Side-chain edits in a minibinder against an E. coli PapB/FocB regulator

The surface covered by this binder was mostly helical, formed by a stretch near the target's N-terminus and a later stretch carrying serines, an isoleucine and several charged residues. The target was a PapB/FocB family fimbrial expression transcriptional regulator from Escherichia coli, and the binder was a 94-residue minibinder.

Target sequence: MGNNDALLRVRIKQGALVPGKITEDQFCLLVEMSSIRSEKMVQALQEYLVQGKSRIAICENYNLGSSHFSISLDRLQRLSYLASQLSCYYQK

Starting binder: HSRNLRIAEKVYEILNEIEEFPVSVPVYLVFVEAKEILNEPADEVIESGGSERDFENFKRAARRFIAALRREARKSKEDNSKVFELLDKMEALL

Co-folded model of the target and the binder:
Amino acid sequence: MGNNDALLRVRIKQGALVPGKITEDQFCLLVEMSSIRSEKMVQALQEYLVQGKSRIAICENYNLGSSHFSISLDRLQRLSYLASQLSCYYQK
Amino acid sequence: HSRNLRIAEKVYEILNEIEEFPVSVPVYLVFVEAKEILNEPADEVIESGGSERDFENFKRAARRFIAALRREARKSKEDNSKVFELLDKMEALL
Repeated sequence: MGNNDALLRVRIKQGALVPGKITEDQFCLLVEMSSIRSEKMVQALQEYLVQGKSRIAICENYNLGSSHFSISLDRLQRLSYLASQLSCYYQK
Repeated sequence: HSRNLRIAEKVYEILNEIEEFPVSVPVYLVFVEAKEILNEPADEVIESGGSERDFENFKRAARRFIAALRREARKSKEDNSKVFELLDKMEALL
């Protein structure tokens, strides 16, 4: 089985947030750590990460630009990455 | 200014195309790092409604993004012609 660059990309991006696979509790912690203040953006990100709804449908429904959504999502992905790096400091 | 906002949005449409294209690990890592740097000027353009000052800052950051990704893609042994095509389209918007 040869390498798929898309799969390799996912494997090396530690703490990757897989849409629809994030629990509400995990999502709430990420938002709490973030500087994201817009209730509209928070709800849109929840629908994507927790519920797994389409990015296109969400941006249409909330009247959000793809750039604004992409930037906000990247902020959460970076926090998730840092949290994954910190996790070893909280285990015995 | 709505024109500046529209250009920033089109730049991000191209970024999304590059992100979905299967590239080598070194190219992808540069993309992620460079996009994080571009995200802040882009957010400022959005927050200001497309002010000329913030848009000029965004353009400078976008040019640095393009340069960084071109540099890494040239080192790759893989055929990155689609990535170069998309970077050329992005540069033409600026």

All structures and binding effects here were predicted from modelled interfaces, not measured. Each variant was made from the best design so far, the baseline, and compared with it.

Here's what V23→M with A42→L did to the starting binder: it lowered predicted affinity. Both edits enlarged a hydrophobic side chain, one in a loop and one in helix 2. Neither the start nor the variant could be placed reliably on the target, so contacts could not explain the loss.

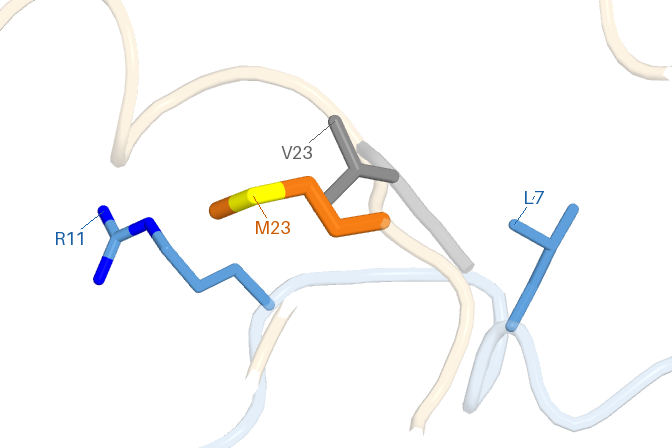
V23→M near target L7 and R11, with the old side chain in gray, the new one in orange and target residues in blue. Here and below, any dashes link polar atoms that lie close in one sampled model; a bond that most other predictions lack is treated as absent in the text.

Next, E20→Y and F21→D were examined together, and predicted binding was diminished. The pair removed an acid from helix 1 and put one in place of an aromatic ring in the following loop. The binding mode remained uncertain, leaving the cause open, and the start stayed as the baseline.

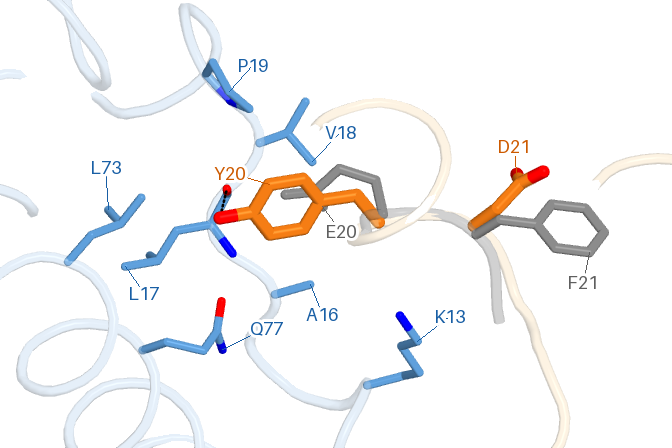
E20→Y and F21→D with target K13, A16, L17, V18, P19, L73 and Q77.

The A42→T variant was predicted to bind the target worse. Threonine branches close to the backbone and generally suits a helix less well than alanine, which may have mattered in helix 2. There was again no trustworthy interface to inspect, and the edit was dropped.

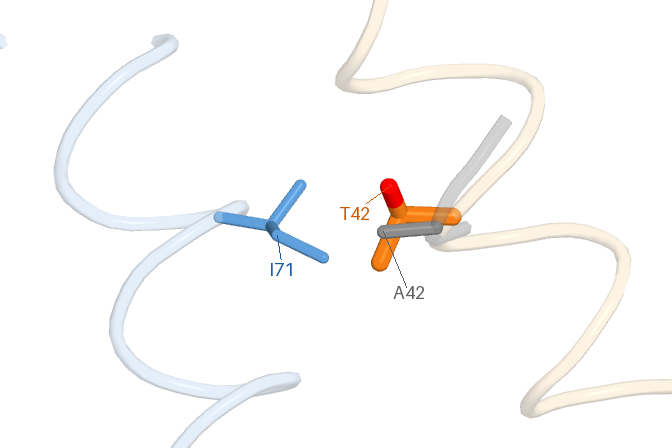
A42→T beside target I71.

E9→D with F21→L was expected to strengthen the complex greatly. The binder now had a well-defined position on the target. Its D9, in helix 1, lay against target G65 and hydrogen-bonded to the backbone of S66 and S67 and to the S67 side chain, while its own backbone bonded to S66. Binder L21, in the loop, made no consistent contact.

Aspartate is shorter and less flexible than glutamate, which plausibly suited these closely spaced hydrogen bonds. Still, L21 could have helped indirectly, and neither edit was tested alone. Both went into the new baseline.

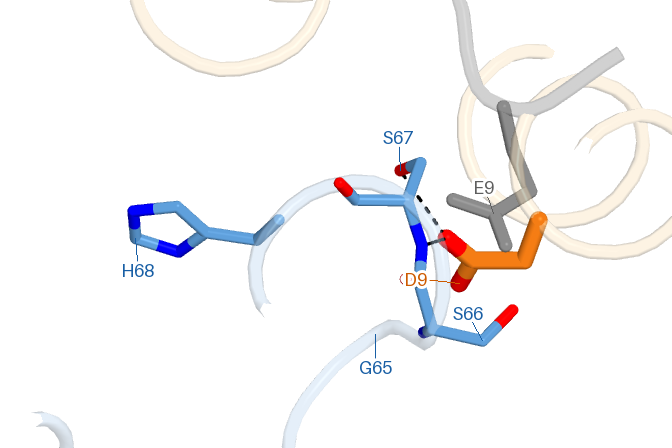
E9→D with target G65, S66, S67 and H68.

For A8→Y with D9→L, the computed verdict was a severely impaired binder. In the baseline, binder A8 only grazed target S67, while D9 made the hydrogen bonds beside it. Leucine's side chain cannot make those bonds, and tyrosine may have crowded the same spot. Either could explain why the variant had no dependable placement.

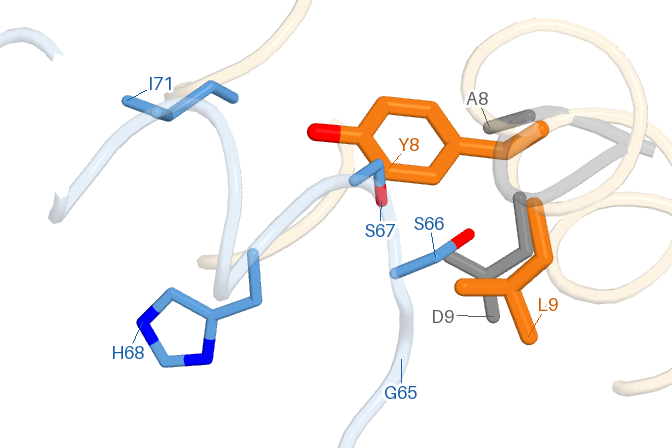
A8→Y and D9→L with target G65, S66, S67, H68 and I71.

The predicted effect of V25→F with N39→T on binding was strongly negative. Both positions lay in helix 2, where V25 had rested on target R9, and N39 had lain against target I71 while hydrogen-bonding to D74. The variant could not be docked with confidence. Threonine may have fallen short of D74, or phenylalanine may have been too bulky.

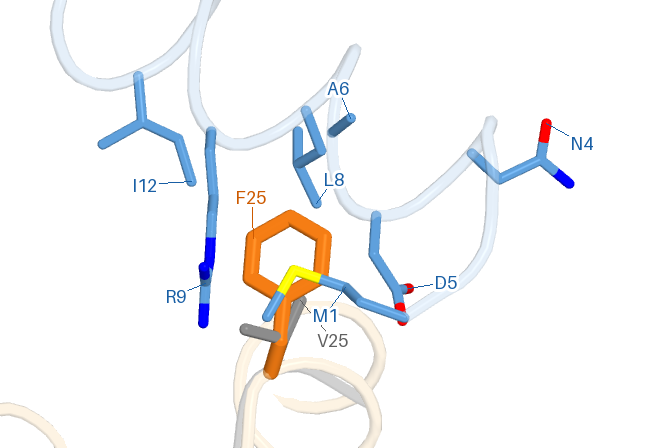
V25→F among target M1, N4, D5, A6, L8, R9 and I12.

Here's what P26→K with N39→Y did: it sharply lowered predicted affinity. Binder P26, early in helix 2, had no lasting target contact, though proline there might have helped start the helix. Tyrosine at 39 put a large ring where a small amide had met target I71 and D74. No reliable complex emerged, and the baseline stood.

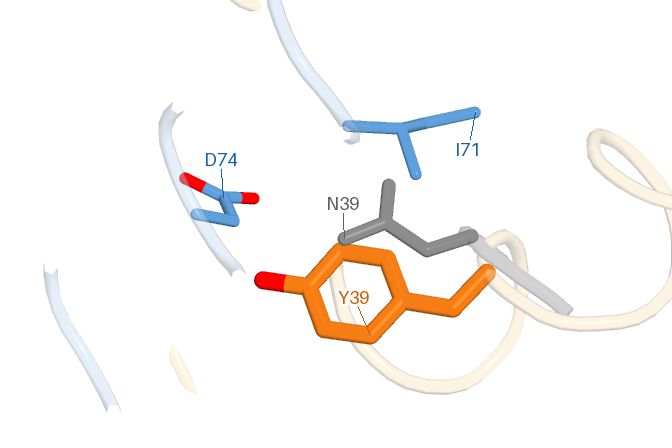
N39→Y beside target I71 and D74.

When E36→R and D43→L were examined, predicted binding was enhanced. This was despite the loss of salt bridges from helix 2, between binder E36 and target R78 and between binder D43 and target R75. The new R36 lay against R78, although both are positive, and L43 brushed target H68, I71 and R75.

The binder also shifted, bringing its V25 onto target A6 and V10, while its Y28 gained target L7 and lost I12. Exposed salt bridges often contribute little, so the rearranged hydrophobic contacts may have outweighed them. Both edits were carried forward.

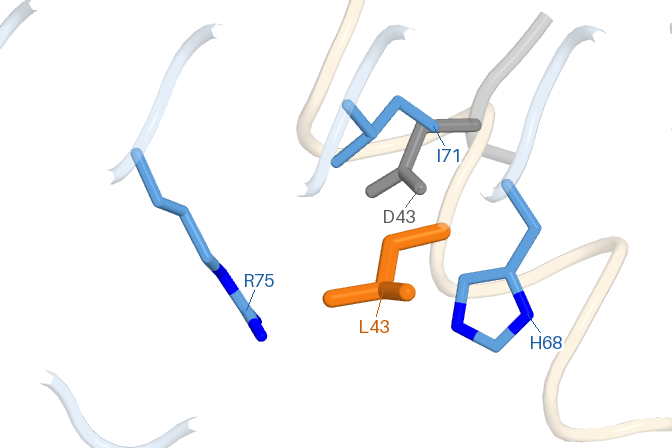
D43→L with target H68, I71 and R75.

The E17→A variant was predicted to bind about as well as the baseline. Neither glutamate nor alanine at this helix 1 position kept contact with the target, so the charge was probably irrelevant to the interface. The edit was not kept.

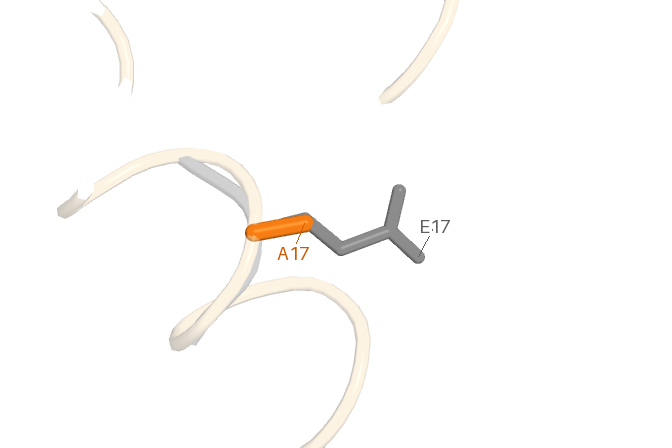
E17→A, with no target residue close enough to be drawn.

R36→P was expected to leave the strength of the complex essentially unchanged. Proline gave up the contact with target R78, along with its like-charge pairing. Elsewhere, binder N16 gained target R55, binder L29 lost target Q14, and binder E19 and K35 eased away from target D74. Arginine thus seemed dispensable, hinting that L43 had mattered in the earlier pair. R36 stayed in the baseline.

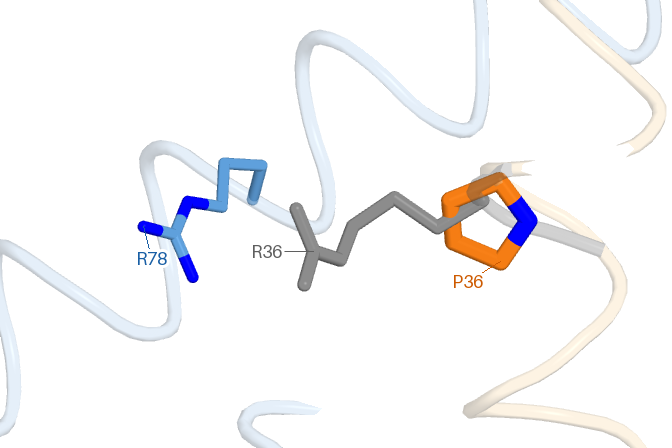
R36→P beside target R78.

For E13→F with N39→R, the predicted verdict was a much poorer binder. Binder E13, in helix 1, had only skimmed target S66, whereas N39 had engaged target I71 and D74. Arginine might look like a natural partner for D74, but the variant lost any well-defined placement. Its length may have been a poor fit, though the phenylalanine could also have been responsible.

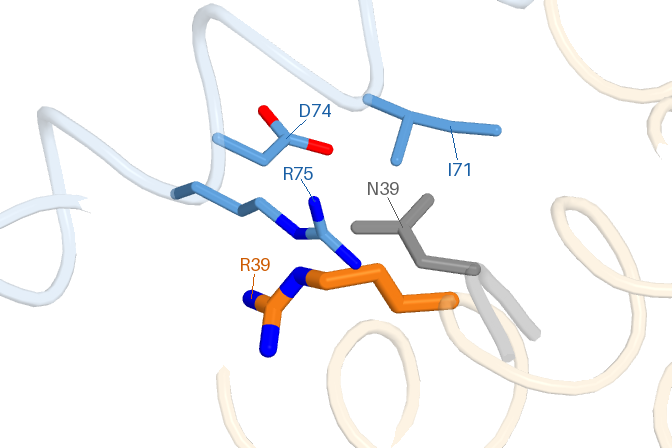
N39→R with target I71, D74 and R75.

The effect of R36→W on modelled binding was negative. Tryptophan still lay against target R78 and removed the like-charge pairing, but binder L29 lost target V10 and Q14, and binder K35 no longer rested on target D74. A new contact between binder E78 and target N3 apparently did not compensate. Since proline had been tolerated, the bulky ring was a likelier problem than the missing arginine.

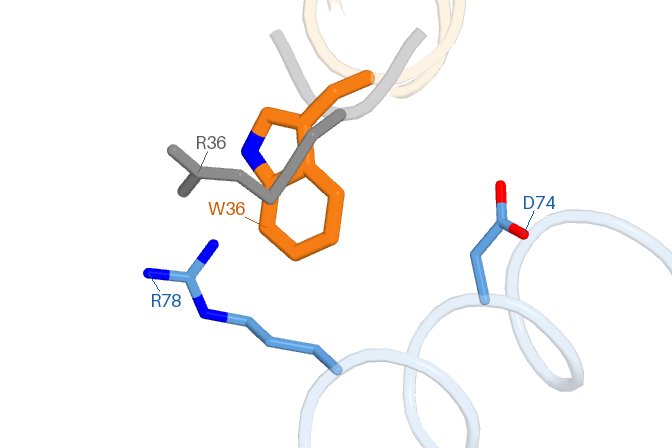
R36→W with target D74 and R78.

Here's what R36→E with I46→M did: it cut predicted affinity by a large margin. The binder sat differently, and the restored E36 scarcely reached target R78, without its former salt bridge. Further along helix 2, I46 had covered target S67 and H68, while methionine kept only H68. Isoleucine's branched shape may have helped seat the helix, but the two edits could not be separated.

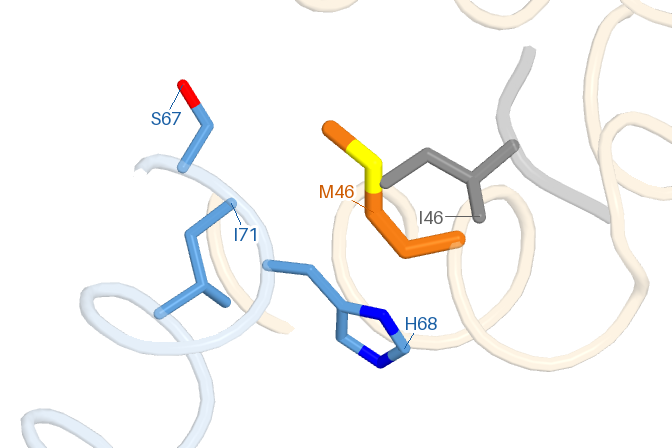
I46→M with target S67, H68 and I71.

Then A8→L was examined alone, and predicted binding was enhanced. Alanine in helix 1 had hardly reached target S67, whereas leucine settled against it. The longer side chain plausibly filled spare room beside binder D9, enough to offset losing the binder's V25 contact with target A6 and its E78 hydrogen bond to target N3. This variant became the baseline.

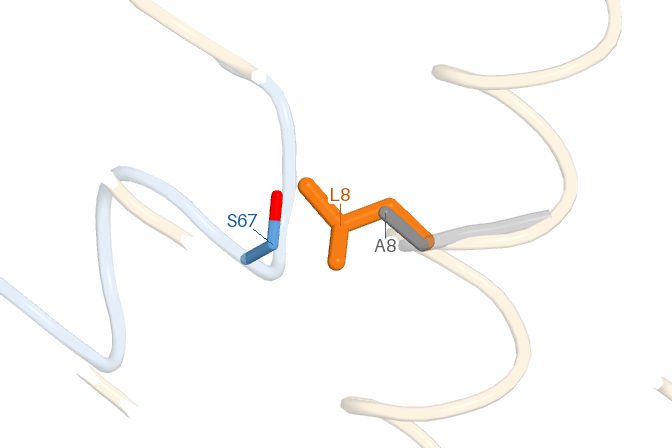
A8→L beside target S67.

The Y12→M variant was predicted to bind far worse. Tyrosine in helix 1 had spanned target S67, S70 and I71, and methionine missed S70. Nearby, binder L8 lost target S67, and binder D9 lost its G65 contact and the bond from its own backbone to S66. Binder V25 and L43 gained contact with target A6 and I71, respectively, without rescuing the variant. The broad, rigid ring probably helped hold this part of helix 1 in place.

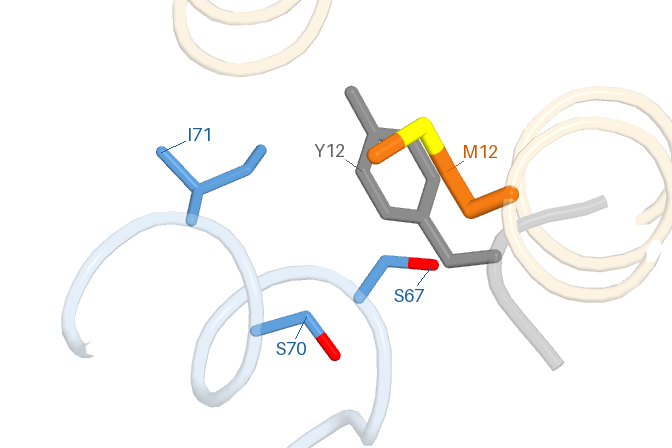
Y12→M with target S67, S70 and I71.

I46→R was expected to weaken the complex. Arginine kept the contact with target H68 but exchanged isoleucine's close fit against S67 for a hydrogen bond. A bond from a long, flexible side chain that competes with water may have been worth less than that fit. The earlier methionine had also lost the packing against S67.

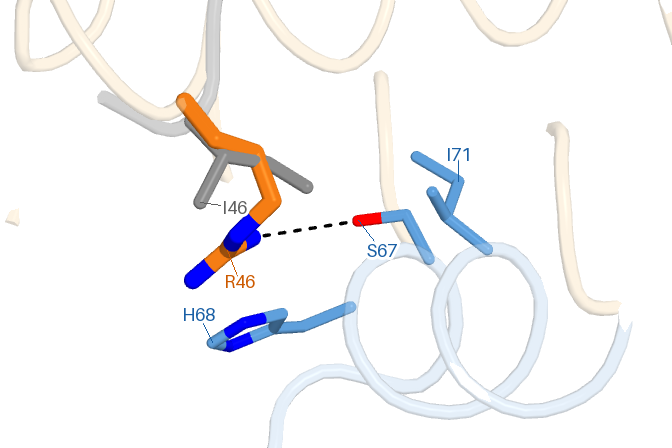
I46→R with target S67, H68 and I71.

For A42→L with L43→D, the computed verdict was a heavily impaired binder. In helix 2, A42 had lightly touched target I71, and L43 had done the same with I71 and R75. The variant had no reliable placement. Leucine may have overfilled position 42, or aspartate may have been unwelcome beside I71, although an earlier baseline had accommodated D43.

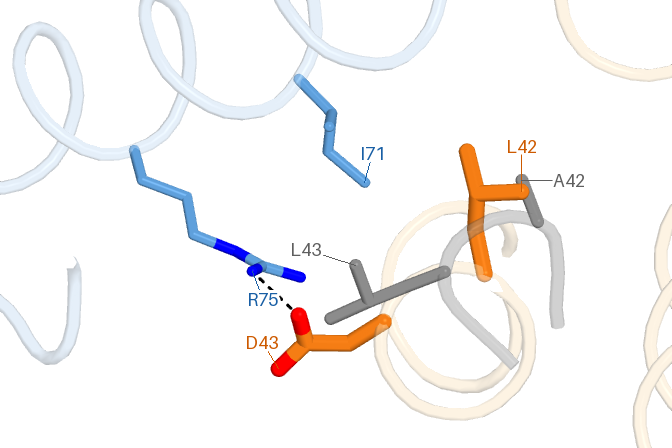
A42→L and L43→D with target I71 and R75.

The best design overall carried A8→L, E9→D, F21→L, E36→R and D43→L. It ranked far above the start and had a confidently predicted interface.

Final binder: HSRNLRILDKVYEILNEIEELPVSVPVYLVFVEAKRILNEPALEVIESGGSERDFENFKRAARRFIAALRREARKSKEDNSKVFELLDKMEALL

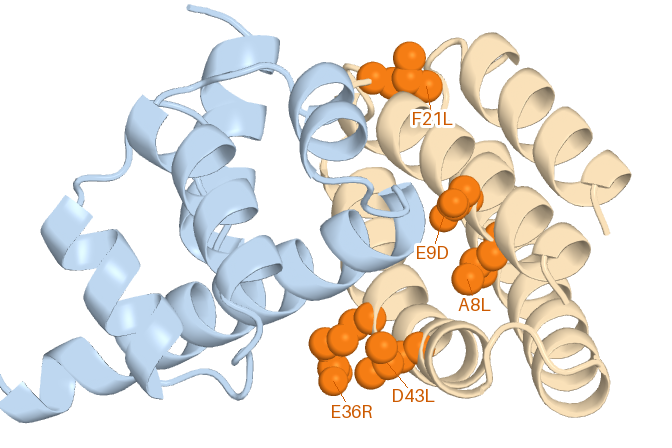
The whole final complex, with the target in pale blue, the binder in pale orange and side chains that differ from the start as orange spheres.

For this target, the predictions favored a binder whose two helices fitted closely around target G65 to D74. On helix 1, that meant leucine at 8 against S67, a short hydrogen-bond acceptor, aspartate, at 9 for S66 and S67, and tyrosine at 12 across S67, S70 and I71. On helix 2, it meant a compact amide at 39 for I71 and D74, and a branched hydrophobic residue at 46 for S67 and H68. A small residue at 42 and leucine at 43 also appeared preferable, although the evidence for 9, 39 and 43 came from paired edits.

In the final model, binder V25, Y28 and L29 covered the target's N-terminal helix, with the binder backbone at 19 and 21 bonding to target R11. Binder N16 bonded to target R55, and binder K35 to target S70 and D74. The predictions argued against removing the ring at 12, putting a long, flexible side chain at 46 or placing tryptophan at 36, and, less certainly, against replacing D9 or N39 or enlarging A42. Close fit and short hydrogen-bonding side chains appeared to be better guides than simply pairing opposite charges.